# Designing a minibinder for bacterial L-fucose mutarotase

The target is bacterial L-fucose mutarotase: MLKGIHPLISPELLMVLAAMGHGDEIAIVDANFPAESTARHTVHGVPLRMDCPAVKAVEAILTLLPVDTFDGDPVFTMQVVGDAAAIPPVVAEAKPLFDAEKASMASLERYDFYARAKECYAVVLTTELRAYGNFIIRKGVIFG

The starting binder is: SYALAMARGRLDEELFFAALASMSPEEREAVIERVLREARENGGKISPEQLESVEAFFREARRRLEAMQ

Modelled complex:
């Protein structure tokens, strides 16, 4: 199913999004994230790069990626070390995008986030310089 | 793997084709060869029928890409 493809979505990223099945996850991470060592564990095997801030990357990906709204929280963020209740500015900025998808968010402790990112289909490395600019999104699907 | 996604019918085939079509000829051939290699080397996780389905997808994809030239 094709819609107009957002200019930030490379052919390689488009391939990943097409290949992800219902329940597969994709990680979108800030510039300081250990993207290379994480991505080697993923299906894609290397980081995908988007030359933009994390929130812009999320926005672009959501133009094509349906979000799983039927089974638990489909979006995970990384908790601030030492303050699990804190909401980083980058996460607050992203929230309206997920709200528009009716996609609830949960947070993971730092090392739980790393572990879950290794189980993703791919890791998307952005140029985001703000701390905790990291998201994992679970793909949904609509069956006819 | 990409091969498993394709073999199990979990892949959006038209979007995957669009991705191939937007790549250079060299890049798309490298992708096709990777996925076929994964399918053939998948240690019995892909049935012979599933392997044929993966091969048929790429045979048709190559035909479509050639027709676009």
């Amino acid at each position: 199913m094709l819609k107009g493809i957002h200019p930030l979505i490379s052919p390689e990223l488009l391939m990943v999004l097409a290949a992800m099945g219902h329940g597969d996850e994709i990680a979108i991470v800030d510039a300081n994230f250990p993207a290379e060592s994480t991505a080697r564990h993923t299906v894609h095997g290397v980081p995908l790069r988007m030359d933009c801030p994390a929130v812009k990357a999320v926005e672009a990906i959501l133009t094509l990626l349906p979000v799983d709204t039927f089974d638990g929280d489909p979006v995970f963020t990384m908790q601030v070390v030492g303050d699990a209740a804190a909401i980083p500015p980058v996460v607050a900025e992203a929230k309206p995008l997920f709200d528009a998808e009716k996609a609830s968010m949960a947070s993971l402790e730092r090392y739980d986030f790393y572990a879950r990112a290794k189980e993703c289909y791919a890791v998307v490395l952005t140029t985001e310089l703000r701390a905790y600019g990291n998201f994992i999104i679970r793909k949904g699907v609509i069956f006819g | 793997s990409y091969a498993l996604a394709m073999a199990r019918g979990r892949l959006d085939e038209e979007l995957f084709f669009a991705a191939l079509a937007s790549m250079s000829p060299e890049e798309r051939e490298a992708v096709i060869e990777r996925v076929l290699r994964e399918a053939r080397e998948n240690g019995g996780k892909i049935s012979p029928e599933q392997l044929e389905s993966v091969e048929a997808f790429f045979r048709e994809a190559r035909r479509r890409l050639e027709a676009m030239q």

Every structure and binding outcome here comes from prediction, and none has been measured.

## Helices 2 and 3 against the target

Is S22Y in the binder a good idea or a bad one? A bad one, as predicted binding drops. In the starting binder, our first working design, S22 sits on helix 2 against target P11. The tyrosine variant has no reliable modelled placement, so its contacts are unknown, but a large, rigid ring may fit poorly beside that proline.

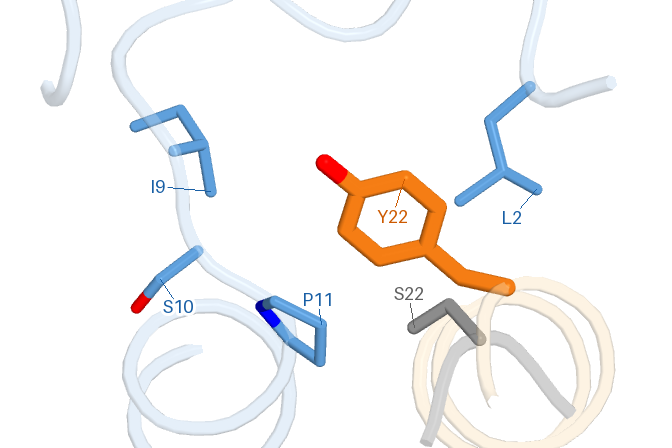
S22Y near target L2, I9, S10 and P11, with the old side chain in gray, the new one in orange and target residues in blue. In every panel, a dashed line is a polar contact in that particular model; some don't hold up in repeat predictions, and the text doesn't count them.

What verdict would you give the binder change A19V? Strongly unfavourable, with a large fall in predicted binding. Binder A19, on helix 2, rests its methyl group against target L14 and M15. With valine, the binder cannot be placed with confidence. The space probably has no room for two more methyl groups, and valine is also less suited to a helix.

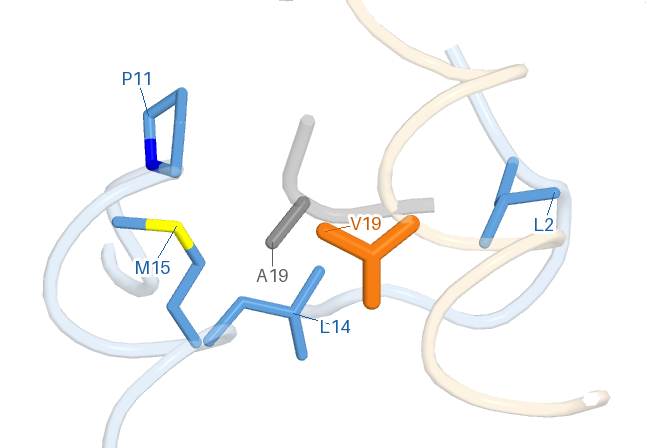
A19V with target L2, P11, L14 and M15.

Does R34H reduce how well the binder holds the target? Yes, the predicted hold is weaker. From helix 3, binder R34 hydrogen-bonds to the backbone of target V43 and H44. The histidine variant gives no dependable complex, and a reasonable inference is that its shorter side chain cannot span the same gap.

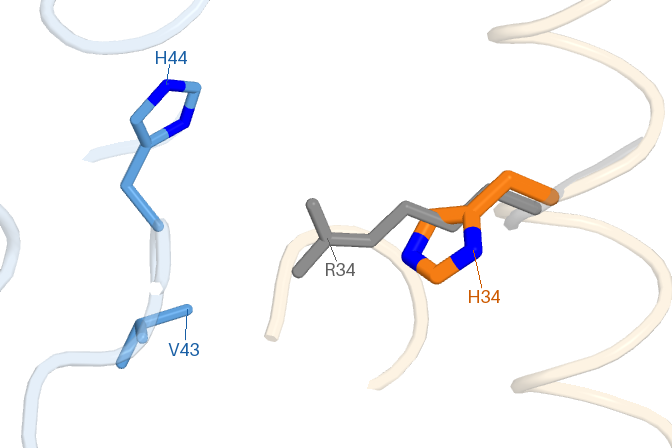
R34H laid onto the earlier design's pose, beside target V43 and H44.

How would binding shift if the binder took on L15V? It is predicted to weaken. Binder L15, on helix 2, lies against target L14 and A18, a nonpolar patch that suits leucine. Where valine would sit is uncertain, but it is shorter and branches closer to the backbone, so it may cover the patch less well.

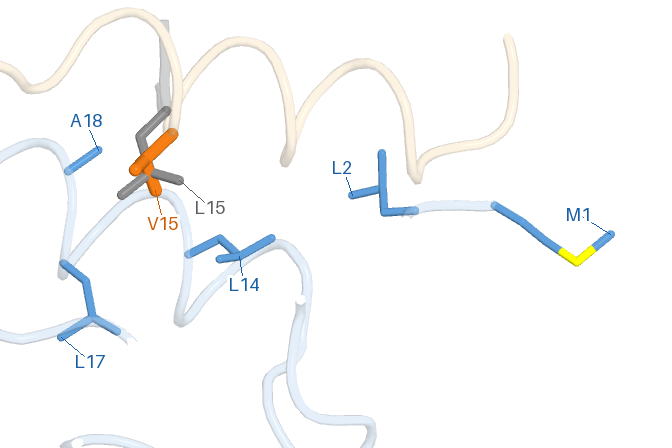
L15V with target M1, L2, L14, L17 and A18.

## The first loop and the side chains around target M15

Is the R10F variant better, worse or the same as the working design? Worse, by prediction. Binder R10, in the loop after helix 1, only grazes target A19, M20 and G21, and the phenylalanine variant settles into no clear arrangement. With so little contact to lose, the interface offers no obvious explanation.

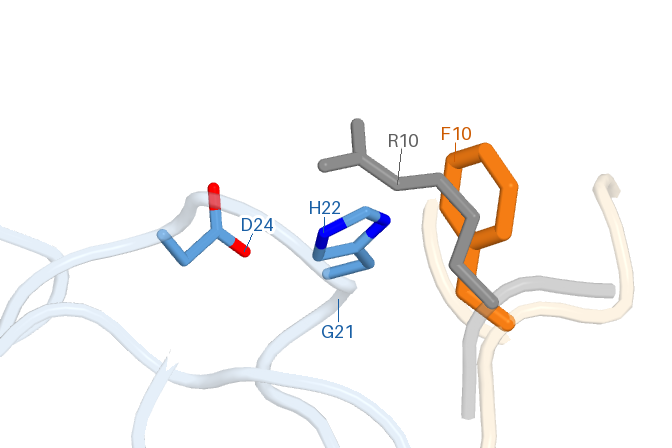
R10F near target G21, H22 and D24.

Does the F16Y variant outperform the working design? No, it is expected to bind less well. Binder F16, on helix 2, presses against target M15, A18 and A19. Tyrosine adds only a hydroxyl, yet the modelled complex becomes unreliable. Burying a polar group without a hydrogen-bond partner is costly, which may be the difficulty among these nonpolar side chains.

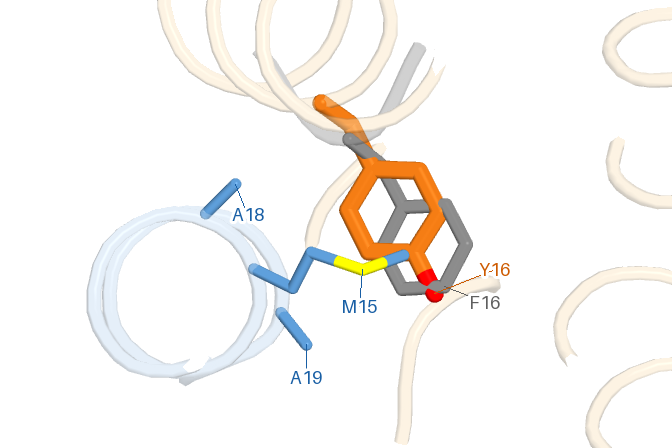
F16Y with target M15, A18 and A19.

Is M23L a good idea or a bad one for binding? A bad one, since computed affinity falls. Binder M23, in the loop after helix 2, touches both target P11 and M15. No trustworthy placement emerges for leucine. Both side chains are hydrophobic, so shape may be what matters: unbranched methionine can bend into spaces that a forked leucine cannot.

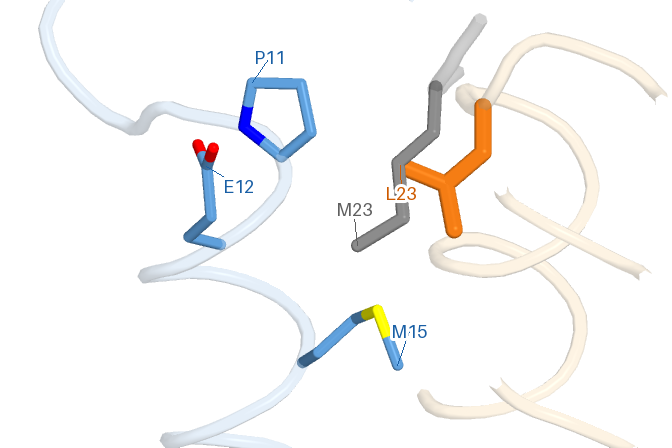
M23L with target P11, E12 and M15.

What is your verdict on Y2V? Unfavourable, because predicted binding goes down. Binder Y2, on helix 1, lies against target M15, A19 and Y121 and hydrogen-bonds to target H44. The valine variant's contacts are unresolved, but a small side chain with neither ring nor hydroxyl is unlikely to do both jobs.

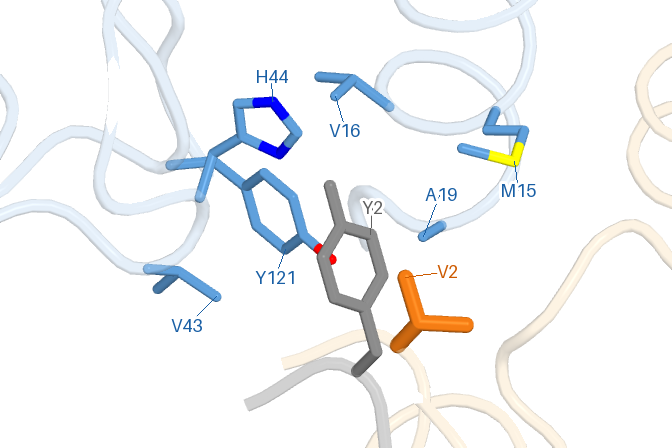
Y2V with target M15, V16, A19, V43, H44 and Y121.

Does D12V loosen the binder's hold? Yes, the predicted hold is much weaker. Binder D12, in the first loop, rests on target A18, and their backbones share a hydrogen bond. Valine has the same backbone groups, yet no convincing complex forms in the model. Perhaps aspartate supports a loop shape that presents this bond, while valine, branched at its beta carbon, resists it.

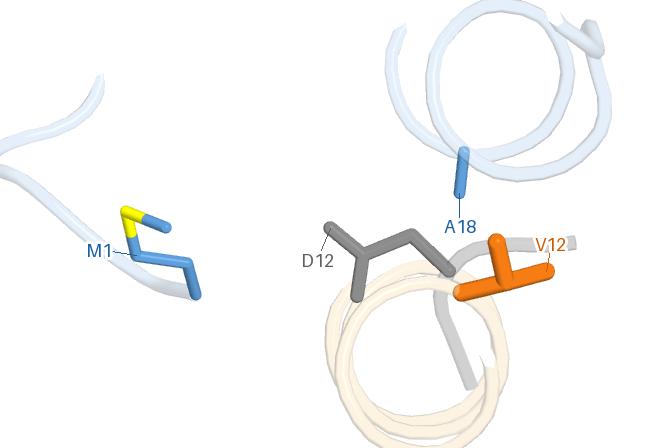
D12V laid onto the earlier design's pose, beside target M1 and A18.

How would binding shift with R10T? It is predicted to strengthen greatly, and R10T enters the working design. Binder R10 brushes target A19, M20 and G21, and T10 brushes just M20 and G21, so the contacts do not explain the gain. A small polar residue may suit this loop better than bulky arginine or phenylalanine.

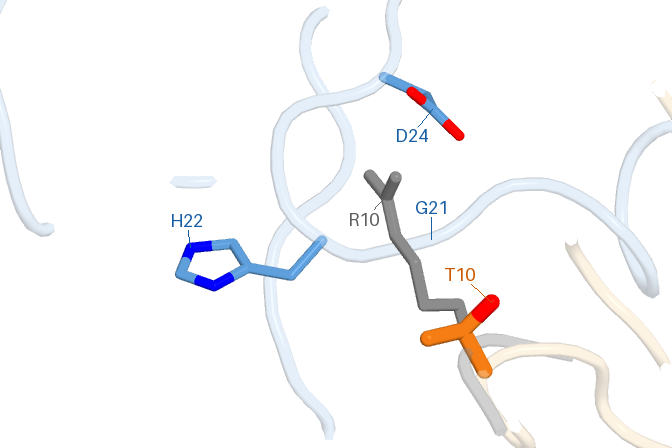
R10T near target G21, H22 and D24.

## Helix 2 along target L2, P11 and L14

With T10 in place, is L15Y better, worse or the same for binding? Far worse, according to the prediction. Binder L15 covers target L14 and A18, whereas the tyrosine variant cannot be positioned reliably. Taken with the valine trial, this suggests a site fitted to leucine, where valine offers too little reach and tyrosine too much bulk or polarity.

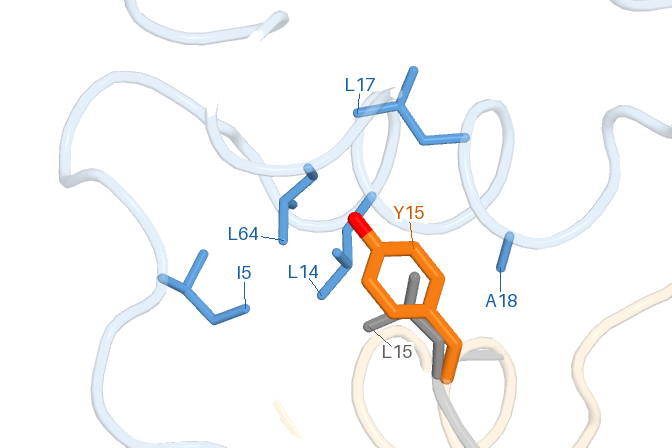
L15Y laid onto the earlier design's pose, with target I5, L14, L17, A18 and L64.

Does a binder carrying A18I outperform the working design? Yes, its predicted binding is stronger, and the change is kept alongside R10T. In the design it replaces, binder A18 on helix 2 only skims target L2 and L14. Isoleucine makes real contact with target L2, so the gain plausibly comes from filling a gap with hydrophobic surface.

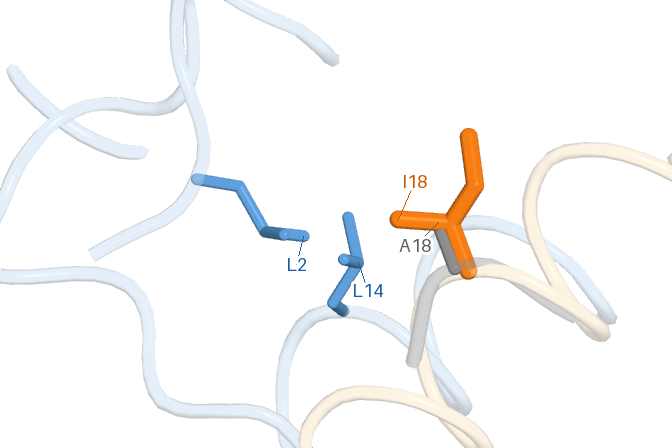
A18I with target L2 and L14.

Is S22M a good idea or a bad one? Neither, really: predicted binding holds about steady, and the working design keeps serine. Binder S22 and M22 both lie against target P11. Methionine finds no new partner, and any benefit from its nonpolar surface may be offset by the cost of holding a flexible chain still.

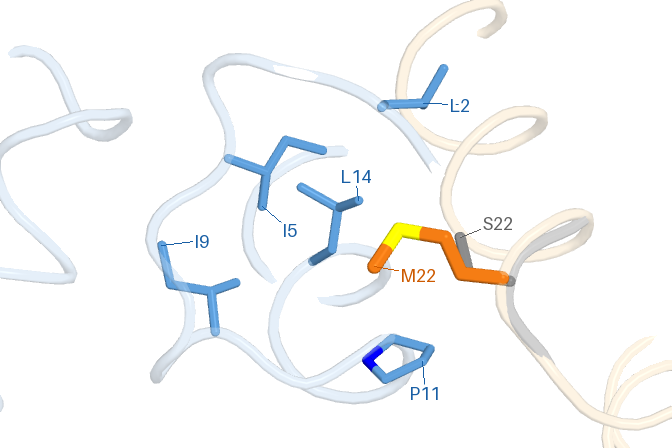
S22M with target L2, I5, I9, P11 and L14.

What verdict would you give S22L? Favourable, as predicted binding goes up, and S22L joins R10T+A18I in the working design. Binder L22 meets target P11 just as serine does, so the partner alone does not account for the result. Leucine may cover the proline ring more snugly, being more hydrophobic than serine, less flexible than methionine and smaller than tyrosine.

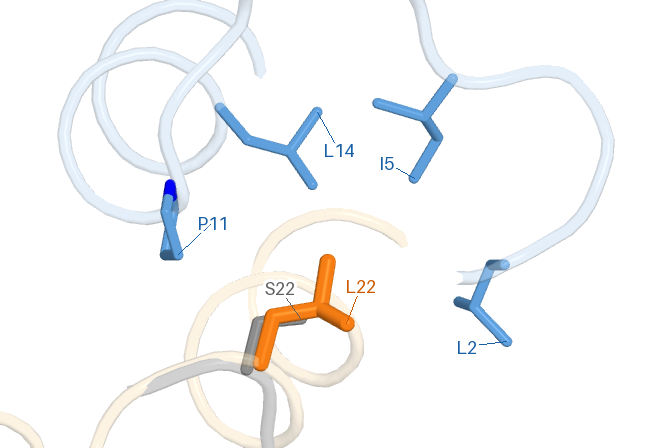
S22L with target L2, I5, P11 and L14.

## Helices 1 and 2 at target M15

Does Y2I reduce the binder's grip on the target? Yes, the predicted grip is far weaker, so tyrosine stays. Binder I2 still touches target M15 but loses target A19, Y121 and the hydrogen bond to H44. Binder R34 also loses its bonds to the backbone of target V43 and H44. New contacts appear, with binder L11 on target A18, binder L15 on target L17 and binder A19 on target P11, but they do not make up the difference. The pattern suggests that tyrosine helps set how the whole binder sits.

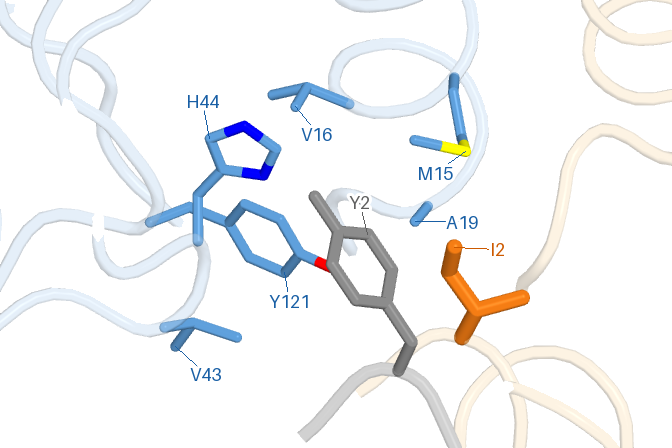
Y2I with target M15, V16, A19, V43, H44 and Y121.

How would binding shift if the binder took on A19I? It is expected to weaken sharply, and alanine stays. Binder A19 nestles against target L14 and M15, while the isoleucine variant has no credible placement. As with valine, a branched side chain probably crowds a close approach. Isoleucine thus helps at binder position 18 and hurts next door, where the turn of the helix points it in another direction.

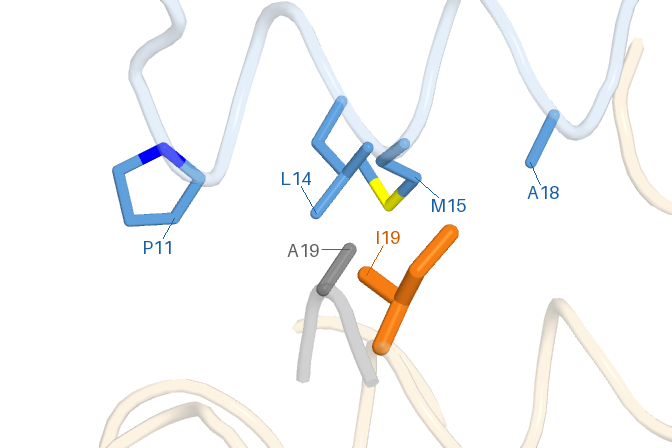
A19I with target P11, L14, M15 and A18.

## The whole interface

The best design overall carries R10T+A18I+S22L. It is predicted to bind far better than the start, and its interface is modelled with confidence.

Its sequence is: SYALAMARGTLDEELFFIALALMSPEEREAVIERVLREARENGGKISPEQLESVEAFFREARRRLEAMQ

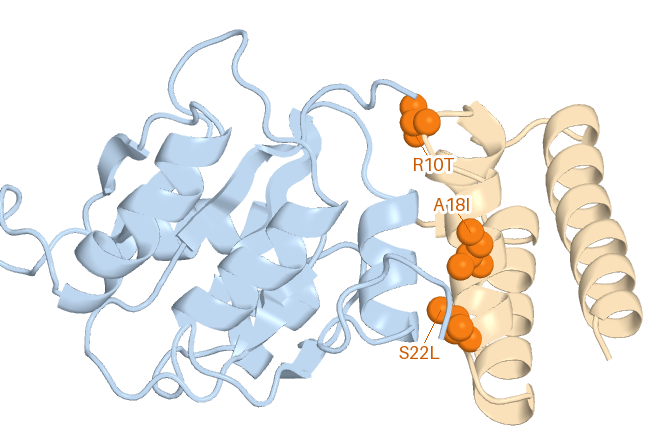
The final complex, with the target in pale blue, the binder in pale orange and the side chains that differ from the start as orange spheres.

The predictions favor a binder that covers the target's nonpolar helical face of P11, L14, M15, A18 and A19 with closely fitted side chains. Target M15 is the centre, surrounded by binder Y2, F16, A19, M23 and V31, the last of which is never varied. On the binder, they prefer leucine at 15, phenylalanine at 16, a small alanine at 19 and a flexible methionine at 23. Added hydrophobic bulk is favored toward the edge, with binder I18 against target L2 and binder L22 against target P11.

They also favor keeping the polar anchors: binder Y2 to target H44, binder R34 to the backbone of target V43 and H44, and the backbone of binder D12 to that of target A18. At binder position 10, threonine is preferred to arginine or phenylalanine despite making little contact. For predicted binding, the binder changes most worth avoiding are valine or isoleucine at 19, valine at 12, tyrosine at 15 and isoleucine at 2. Tyrosine at 16 or 22 is also disfavored, as are side chains of shorter reach at 2, 15, 23 and 34.